The starting design is an antibody Fv, with heavy (HC) and light (LC) variable domains, set against the strands of a DUF2283 domain-containing protein from Methanobacterium.

Target: MINKKPEKMGMEYDLKNDSLFLYKKDKTNYNESIEIGEDFILDFDENSVPISFEMLDVSKILGVKKFSVKNLKKLSGVIGISKDSIRIKLEFIVPAHREKLKKPVLFEVPNDFNLPNTITNLDLAKA

Starting design: VH: QVQLQQSGSELVRPGASVKLSCKASGYTFTDYDMHWVKQRPGQGLEWIGTIDPEDGDTYYDEKFKNKATLTVDTSSSTAFMQLSSLTSEDSAVYFCTRMAFLSMDDDAEDYWGQGTLVTVSA VL: QAVVTQESALTTSPGETVTLTCRSSTGIKEGTTVANWVQEKPDHFFTGLIGDFSHRLPGVPARFSGSLIGHKAALTITGAQTEDESVYFCALYSGYPLVFGGGTKLTVL

The two are predicted to dock like this:
């Protein structure tokens, strides 16, 4: 039985520039990046497997204060690459005053890059 | 063969409380949020609230915060909703549902319980 | 809070294409709102049709498709059949609360 475990990701949030960078903690061999719309940059290894990504304008996209992004409670997601599309699904749990907010993110673009099929499930490693 | 099996219909008096159950089978209970939905006769659907079975976190529509209490028992894969201080306005069919909003599982489906009728009568 | 609006009723004929729409008073924000579609058949039998705007759920006939058109979620039935006569609800998720539309009664004559 193949066990699909989420990749435990490291995170860096650049508060000044409002960008969120998620990366595999294990050693990786970076090869190339692609831009997904105006908001995402995906990084790939030599085998065309996603190894990190950067999300731009995160607080604006989520409609929350930057400090809520800095104090992110949980992040889960999946990056799905098929022959037809690249899909990025993320769910953020951030604090706001006296409550927690769940904030979905769903982006899909055509796979015009001839990337092979992959599914990468991800979670933050201890935020 | 996912199933959400809800408890049977309830006939209760005003001012009482009732606790409805929703037993899940055929999937890993803690992997998906459980939603509760109200439908009065001839009316549309109202979202009551949601519980994350993994940690017990709950989210409620504002008008149900003082009416409904959502809990889970992960050992029996069962979700519960307690409705308190019942009035005639609480007479409705109540559904538990696993809706695949932004599912992290590419094969995720929506599943609905069969509904539990609650009738509040003097 | 957001109000989600659907056509109250639509009529079509077998073999025709019909599109149901779903809009939000606060707008559907591409990238941060998702839409699901569910069908209510007689006797309160609910079946999920579409997730995340366009993902047809397993076992759902290919004539059902979902899309985002002009800031509205849309459910299209291509080649409607008599058994498609039902009430169809959209549900919008931008975080909680979830918001259901009022439902569209589809009649197939």
């Amino acid at each position: 039985m193949i066990n699909k475990k989420p990749e435990k990701m490291g995170m860096e949030y650049d508060l000044k520039n409002d960008s969120l960078f998620l990366y595999k903690k294990d050693k990786t061999n970076y090869n190339e990046s692609i831009e997904i719309g105006e908001d995402f940059i995906l990084d790939f290894d030599e085998n065309s497997v996603p190894i990190s990504f950067e999300m731009l304008d995160v607080s604006k996209i989520l409609g929350v204060k930057k400090f809520s992004v800095k104090n992110l409670k949980k992040l889960s997601g999946v990056i799905g690459i098929s022959k037809d599309s690249i899909r990025i699904k993320l769910e953020f749990i951030v604090p706001a005053h006296r409550e927690k907010l769940k904030k979905p993110v769903l982006f899909e673009v055509p796979n015009d890059f001839n990337l092979p099929n992959t599914i990468t499930n991800l979670d933050l490693a201890k935020a | 063969q996912v199933q959400l099996q809800q408890s049977g219909s309830e006939l209760v008096r005003p001012g009482a409380s009732v606790k409805l159950s929703c037993k899940a089978s055929g999937y890993t209970f803690t992997d998906y949020d459980m939603h509760w939905v109200k439908q009065r006769p001839g009316q549309g659907l109202e979202w009551i609230g949601t519980i994350d079975p993994e940690d017990g976190d709950t989210y409620y529509d504002e008008k149900f915060k003082n009416k409904a209490t959502l809990t889970v028992d992960t050992s029996s894969s069962t979700a519960f909703m307690q409705l308190s201080s019942l009035t005639s306005e609480d007479s409705a069919v109540y559904f538990c549902t696993r809706m695949a909003f932004l599912s992290m599982d590419d094969d995720a489906e929506d599943y609905w319980g069969q509904g539990t009728l609650v009738t509040v009568s003097a | 809070q957001a109000v989600v609006t659907q056509e109250s009723a639509l009529t079509t004929s077998p073999g025709e294409t019909v599109t149901l729409t779903c809009r939000s008073s606060t707008g559907i924000k591409e990238g941060t709102t998702v839409a699901n579609w569910v069908q209510e058949k007689p006797d309160h039998f609910f079946t999920g049709l579409i997730g995340d705007f366009s993902h047809r759920l397993p076992g759902v006939p290919a004539r059902f498709s979902g899309s985002l058109i002009g800031h509205k979620a849309a459910l299209t039935i291509t080649g409607a059949q008599t058994e498609d006569e039902s009430v169809y609800f959209c549900a919008l998720y931008s975080g909680y609360p979830l918001v259901f539309g009022g439902g569209t009664k589809l009649t197939v004559l």

Numbering runs sequentially along each chain, and residues without HC or LC belong to the target. HC L102 and HC M104 lie across the strands around K89, LC G31 pairs backbones with L106, and acidic binder residues meet K74, K89, K100 and K102.

All structures and binding changes here are computed, not measured in the lab. Each mutant is compared with the template, the best design so far.

## HC Y59T/LC T32E

HC Y59 rests against K102, and LC T32 against helix residue I61. If the template acquires HC Y59T/LC T32E, which way does predicted binding move?

Sharply downward. No reliable pose emerges. Losing a ring beside the lysine or putting a charge beside the isoleucine could each be responsible.

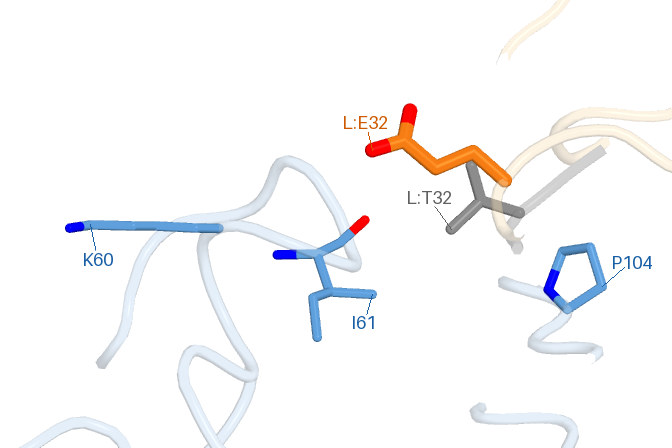
LC T32E overlaid on the template's pose near K60, I61 and P104, with the old side chain gray, the new one orange and target residues blue. The close-ups each come from a single predicted structure, whose polar contacts are dashed; a bond that most other predictions lack is treated as absent in the text.

## LC S94P/G95W

Both CDR-L3 residues graze K102 and P104, and LC S94 also brushes K103. Does LC S94P/G95W leave predicted binding intact?

No, it badly impairs it, and the complex cannot be placed with confidence. Proline restricts the backbone and tryptophan adds bulk, so the loop may no longer fit.

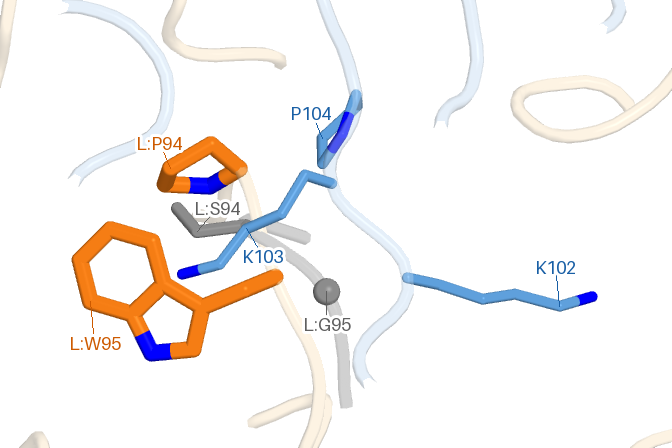
LC S94P/G95W overlaid on the template's pose beside K102, K103 and P104.

## HC Y59D/LC Y93E

HC Y59 leans on K102, while LC Y93 hydrogen-bonds to E91 and covers P104. Does HC Y59D/LC Y93E reduce predicted affinity?

Yes, greatly, leaving no dependable pose. Two rings disappear, and the new LC glutamate may repel E91. Both mutants lacking HC Y59 fare poorly, but neither isolates it.

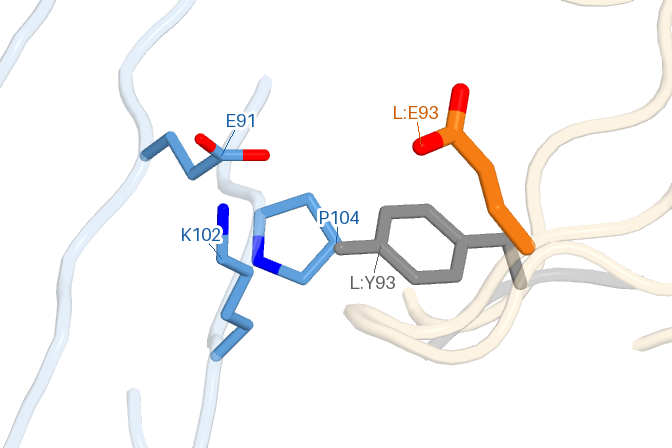
LC Y93E with E91, K102 and P104.

## LC E30R/V34I

In CDR-L1, LC E30 has no lasting contact and LC V34 touches L106. With LC E30R/V34I, would the modelled binder hold on more firmly?

Yes, more firmly, and this becomes the template. LC R30 forms a salt bridge with E108, and LC I34 stays against L106. The pose shifts: HC F101 gains a backbone hydrogen bond to K89, HC L102 trades P104 for S76 and L90, and HC M104 leaves G77 and L90. Better charge matching and fuller hydrophobic packing may both contribute.

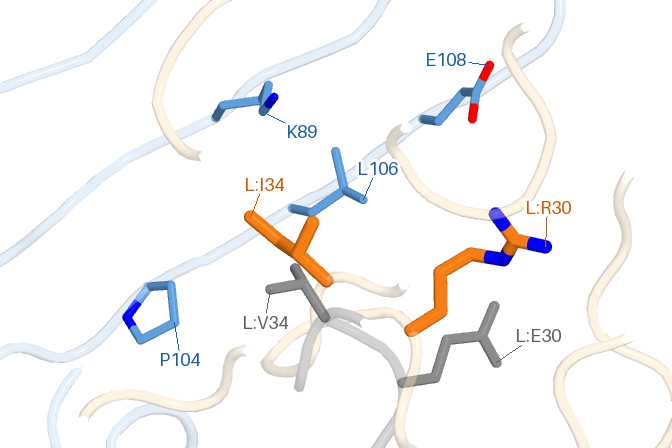
LC E30R/V34I with K89, P104, L106 and E108.

## HC D106Q/LC Y96F

HC D106 lies against I2, and LC Y96 against K102. Does HC D106Q/LC Y96F affect predicted binding?

It seems to: binding improves, and both mutations are carried forward. HC Q106 has no stable contact, while LC F96 still meets K102, so that packing needs no hydroxyl. Removing a charge beside hydrophobic I2 may help, though neither mutation is tested alone.

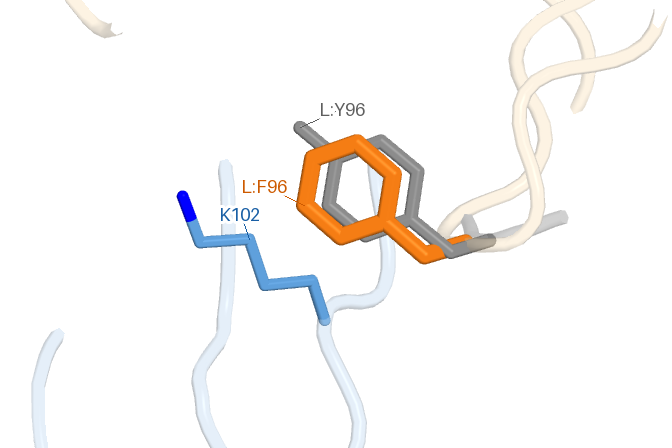
LC Y96F beside K102.

## HC M104L/D107E

HC M104 now spans V78, G80, R87 and K89, while HC D107 has no regular partner. Which way would HC M104L/D107E move predicted binding?

Probably nowhere, so the template stays. HC L104 meets S76, G77 and K89, and HC E107 packs against M1 and hydrogen-bonds to its backbone. HC Q106 reaches V78 and LC I34 reaches P104, but HC L102 leaves K89, L90 and E91. Gains and losses plausibly cancel.

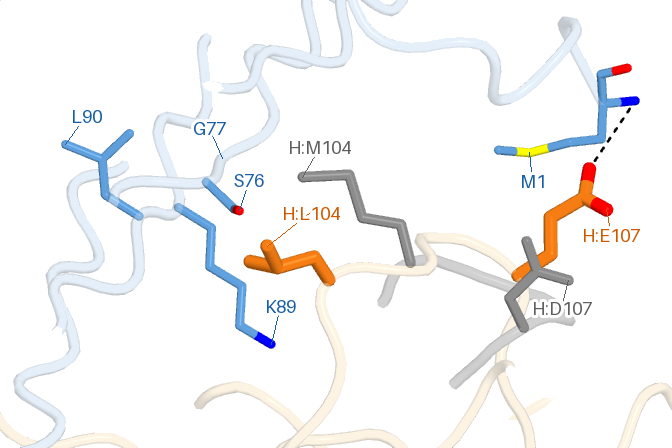
HC M104L/D107E near M1, S76, G77, K89 and L90, with the template overlaid on the new pose.

## LC I34W/G95Q

LC I34 contacts L106, and LC G95 skims K102 and P104. Is predicted binding intact after LC I34W/G95Q?

Yes, essentially untouched, and the pair is not kept. LC W34 spreads over K89, L90, E91, P104 and L106 and hydrogen-bonds to the V105 backbone, while LC Q95 hydrogen-bonds to K103. HC M104 gains G77, L90 and E91, but HC L102 loses K89, L90 and E91. The tryptophan seems to take over surface that was already covered.

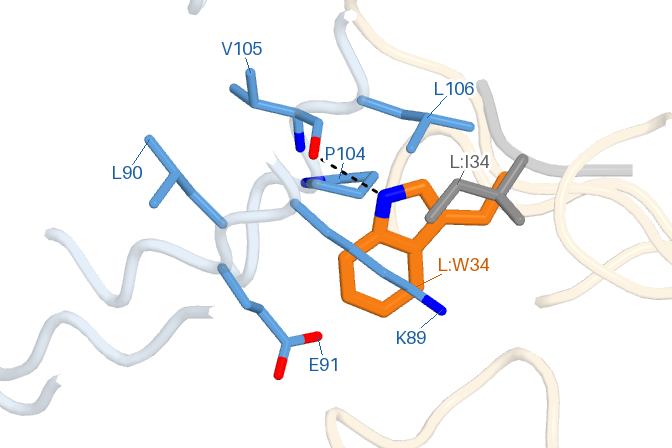
LC I34W among K89, L90, E91, P104, V105 and L106.

## HC D31S

HC D31, in CDR-H1, only brushes M1, I2 and N3. Does HC D31S lower predicted affinity?

No, it leaves it about as is, and the template is unchanged. The serine makes no persistent contact, suggesting that this fringe contributes little.

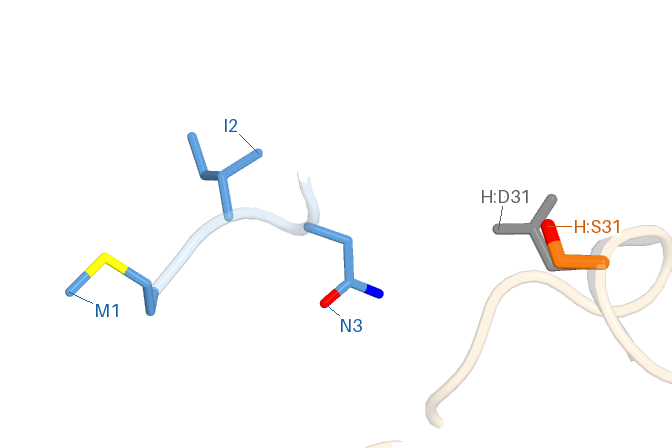
HC D31S near M1, I2 and N3.

## HC S103Y

HC S103, in CDR-H3, hydrogen-bonds to K89 through its backbone. Would HC S103Y give a firmer predicted hold?

No, a weaker one. The hydrogen bond survives and HC D105 reaches I119, but HC L102 loses L90 and LC I34 loses L106. The large ring probably disturbs the packing around it.

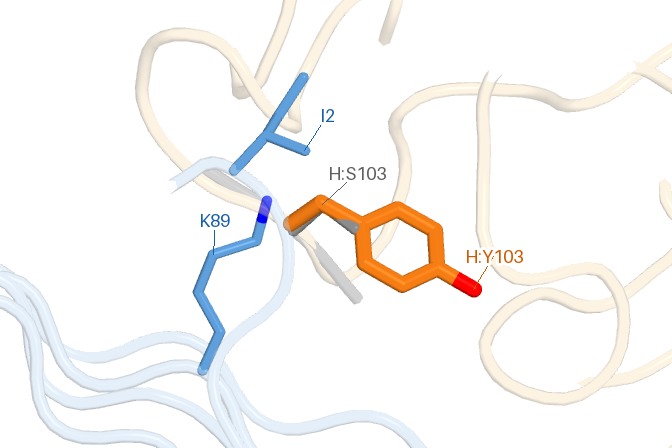
HC S103Y with I2 and K89.

## HC S103V/D107Y

HC S103 holds K89 by its backbone, and HC D107 lacks a steady partner. Does HC S103V/D107Y alter predicted binding?

It seems to: binding weakens greatly. HC V103 keeps the hydrogen bond and HC Y107 finds no lasting contact, but the pose shifts and HC L102 leaves K89, L90 and E91. Branched valine may suit the loop poorly, although the tyrosine could share the blame.

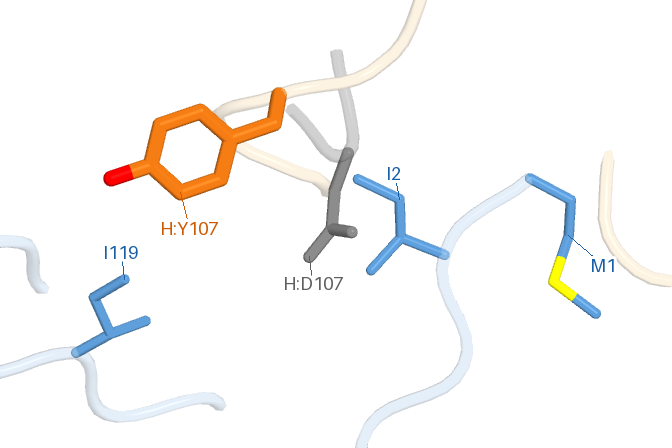
HC D107Y near M1, I2 and I119.

## HC D52Y/S103V

HC D52, in CDR-H2, forms a salt bridge with K74, and HC S103 bonds to K89. Where would HC D52Y/S103V send predicted binding?

Far downward. HC Y52 only grazes K74, while HC V103 retains the backbone bond. In the shifted pose LC I34 gains P104, but HC L102 loses K89 and L90, and HC M104 loses V78. The broken salt bridge may matter, and valine is again suspect, though never tested alone.

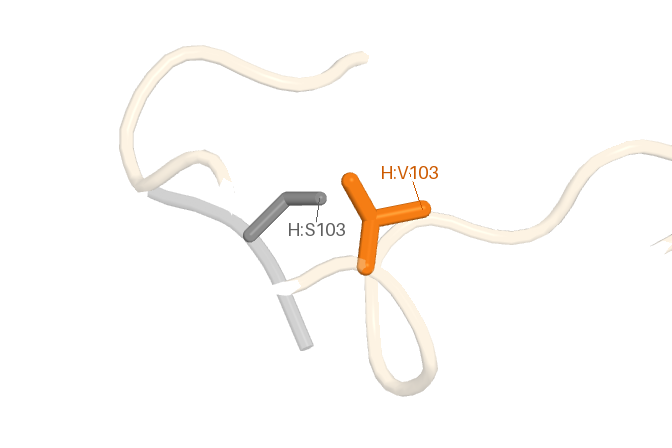
HC S103V with the template overlaid on the new pose and no target residue close enough to draw.

## HC E109F

HC E109, in CDR-H3, makes no consistent target contact. Does HC E109F leave predicted binding intact?

Yes, and it improves it, becoming the template. HC F109 makes no steady contact either, yet HC F101 now packs against K89, E91 and P104, while HC D105 loses a salt bridge with R87. The benefit is presumably indirect, perhaps through the shape of the loop.

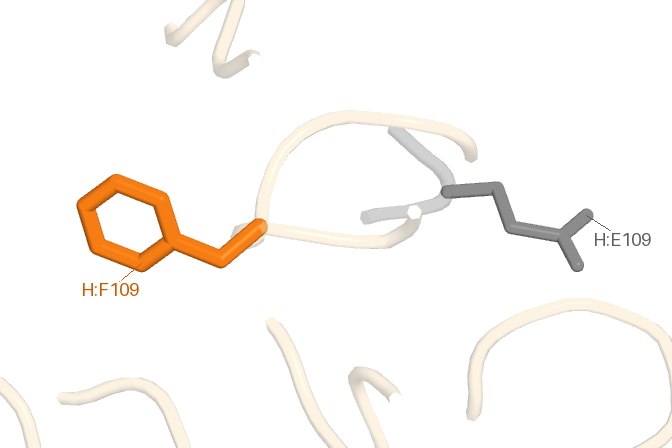
HC E109F with the template overlaid on the new pose and no target residue near enough to show.

## HC S103Y with HC F109 present

HC S103 still bonds to K89 through its backbone. On this template, does HC S103Y reduce predicted affinity?

Yes, severely, and no credible pose remains. Together with the earlier tyrosine and valine mutants, this suggests little room for a larger side chain here.

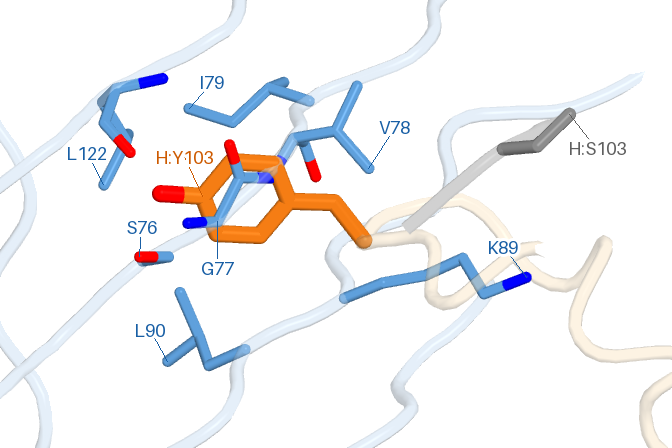
HC S103Y overlaid on the template's pose near S76, G77, V78, I79, K89, L90 and L122.

## LC I28A

LC I28, in CDR-L1, has no stable contact with the target. Would the binder be expected to hold more firmly with LC I28A?

No, far less firmly, with no trustworthy pose. Target contacts do not explain this. The isoleucine may brace the loop that presents LC G31 to L106.

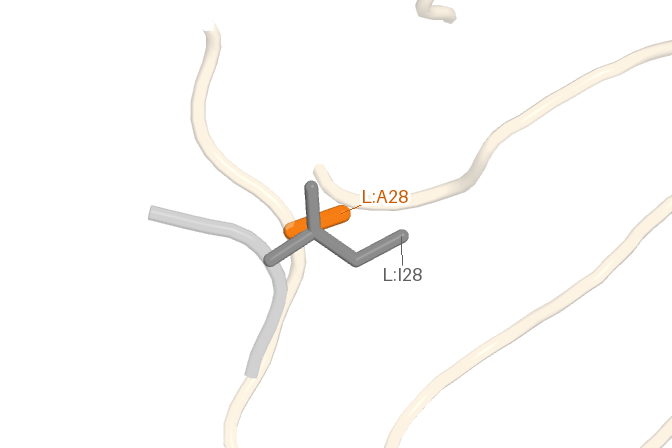
LC I28A overlaid on the template's pose, with no target residue close enough to draw.

## What the target asks of a binder

The best design carries HC D106Q/E109F and LC E30R/V34I/Y96F. It is predicted to bind far better than the start, with a confidently modelled interface.

Final design: VH: QVQLQQSGSELVRPGASVKLSCKASGYTFTDYDMHWVKQRPGQGLEWIGTIDPEDGDTYYDEKFKNKATLTVDTSSSTAFMQLSSLTSEDSAVYFCTRMAFLSMDQDAFDYWGQGTLVTVSA VL: QAVVTQESALTTSPGETVTLTCRSSTGIKRGTTIANWVQEKPDHFFTGLIGDFSHRLPGVPARFSGSLIGHKAALTITGAQTEDESVYFCALYSGFPLVFGGGTKLTVL

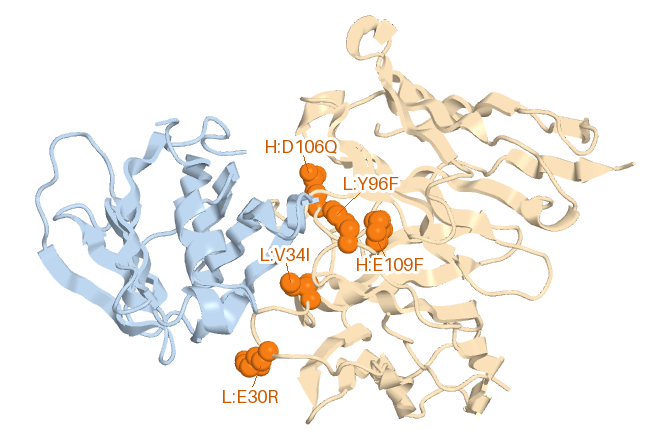
The whole final complex, with the target pale blue, the binder pale orange and side chains that differ from the start as orange spheres.

The predictions favor hydrophobic side chains at HC F101, HC L102 and HC M104, covering strand residues S76 to G80 and K89 to E91. Backbone hydrogen bonds anchor the interface: HC F101 and HC S103 to K89, HC M104 to R87, and LC G31 to L106.

Around this core, the favored design has aromatic rings at HC Y59 and LC F96 against K102, LC Y93 against E91 and P104, and LC I34 and LC F53 against L106. Acidic LC D52 meets R87 and K89, and HC D107 also pairs with K89. LC H55 hydrogen-bonds to E108, whose earlier salt bridge with LC R30 is not evident in the final model.

Away from direct contact, the predictions favor isoleucine at LC 28 and phenylalanine at HC 109, probably as loop supports. They disfavor enlarging HC S103 and, less certainly because the mutations came in pairs, replacing HC D52, HC Y59 or LC Y93, charging LC T32, or installing LC S94P/G95W. New contacts bring no predicted gain here when they come at the expense of existing ones.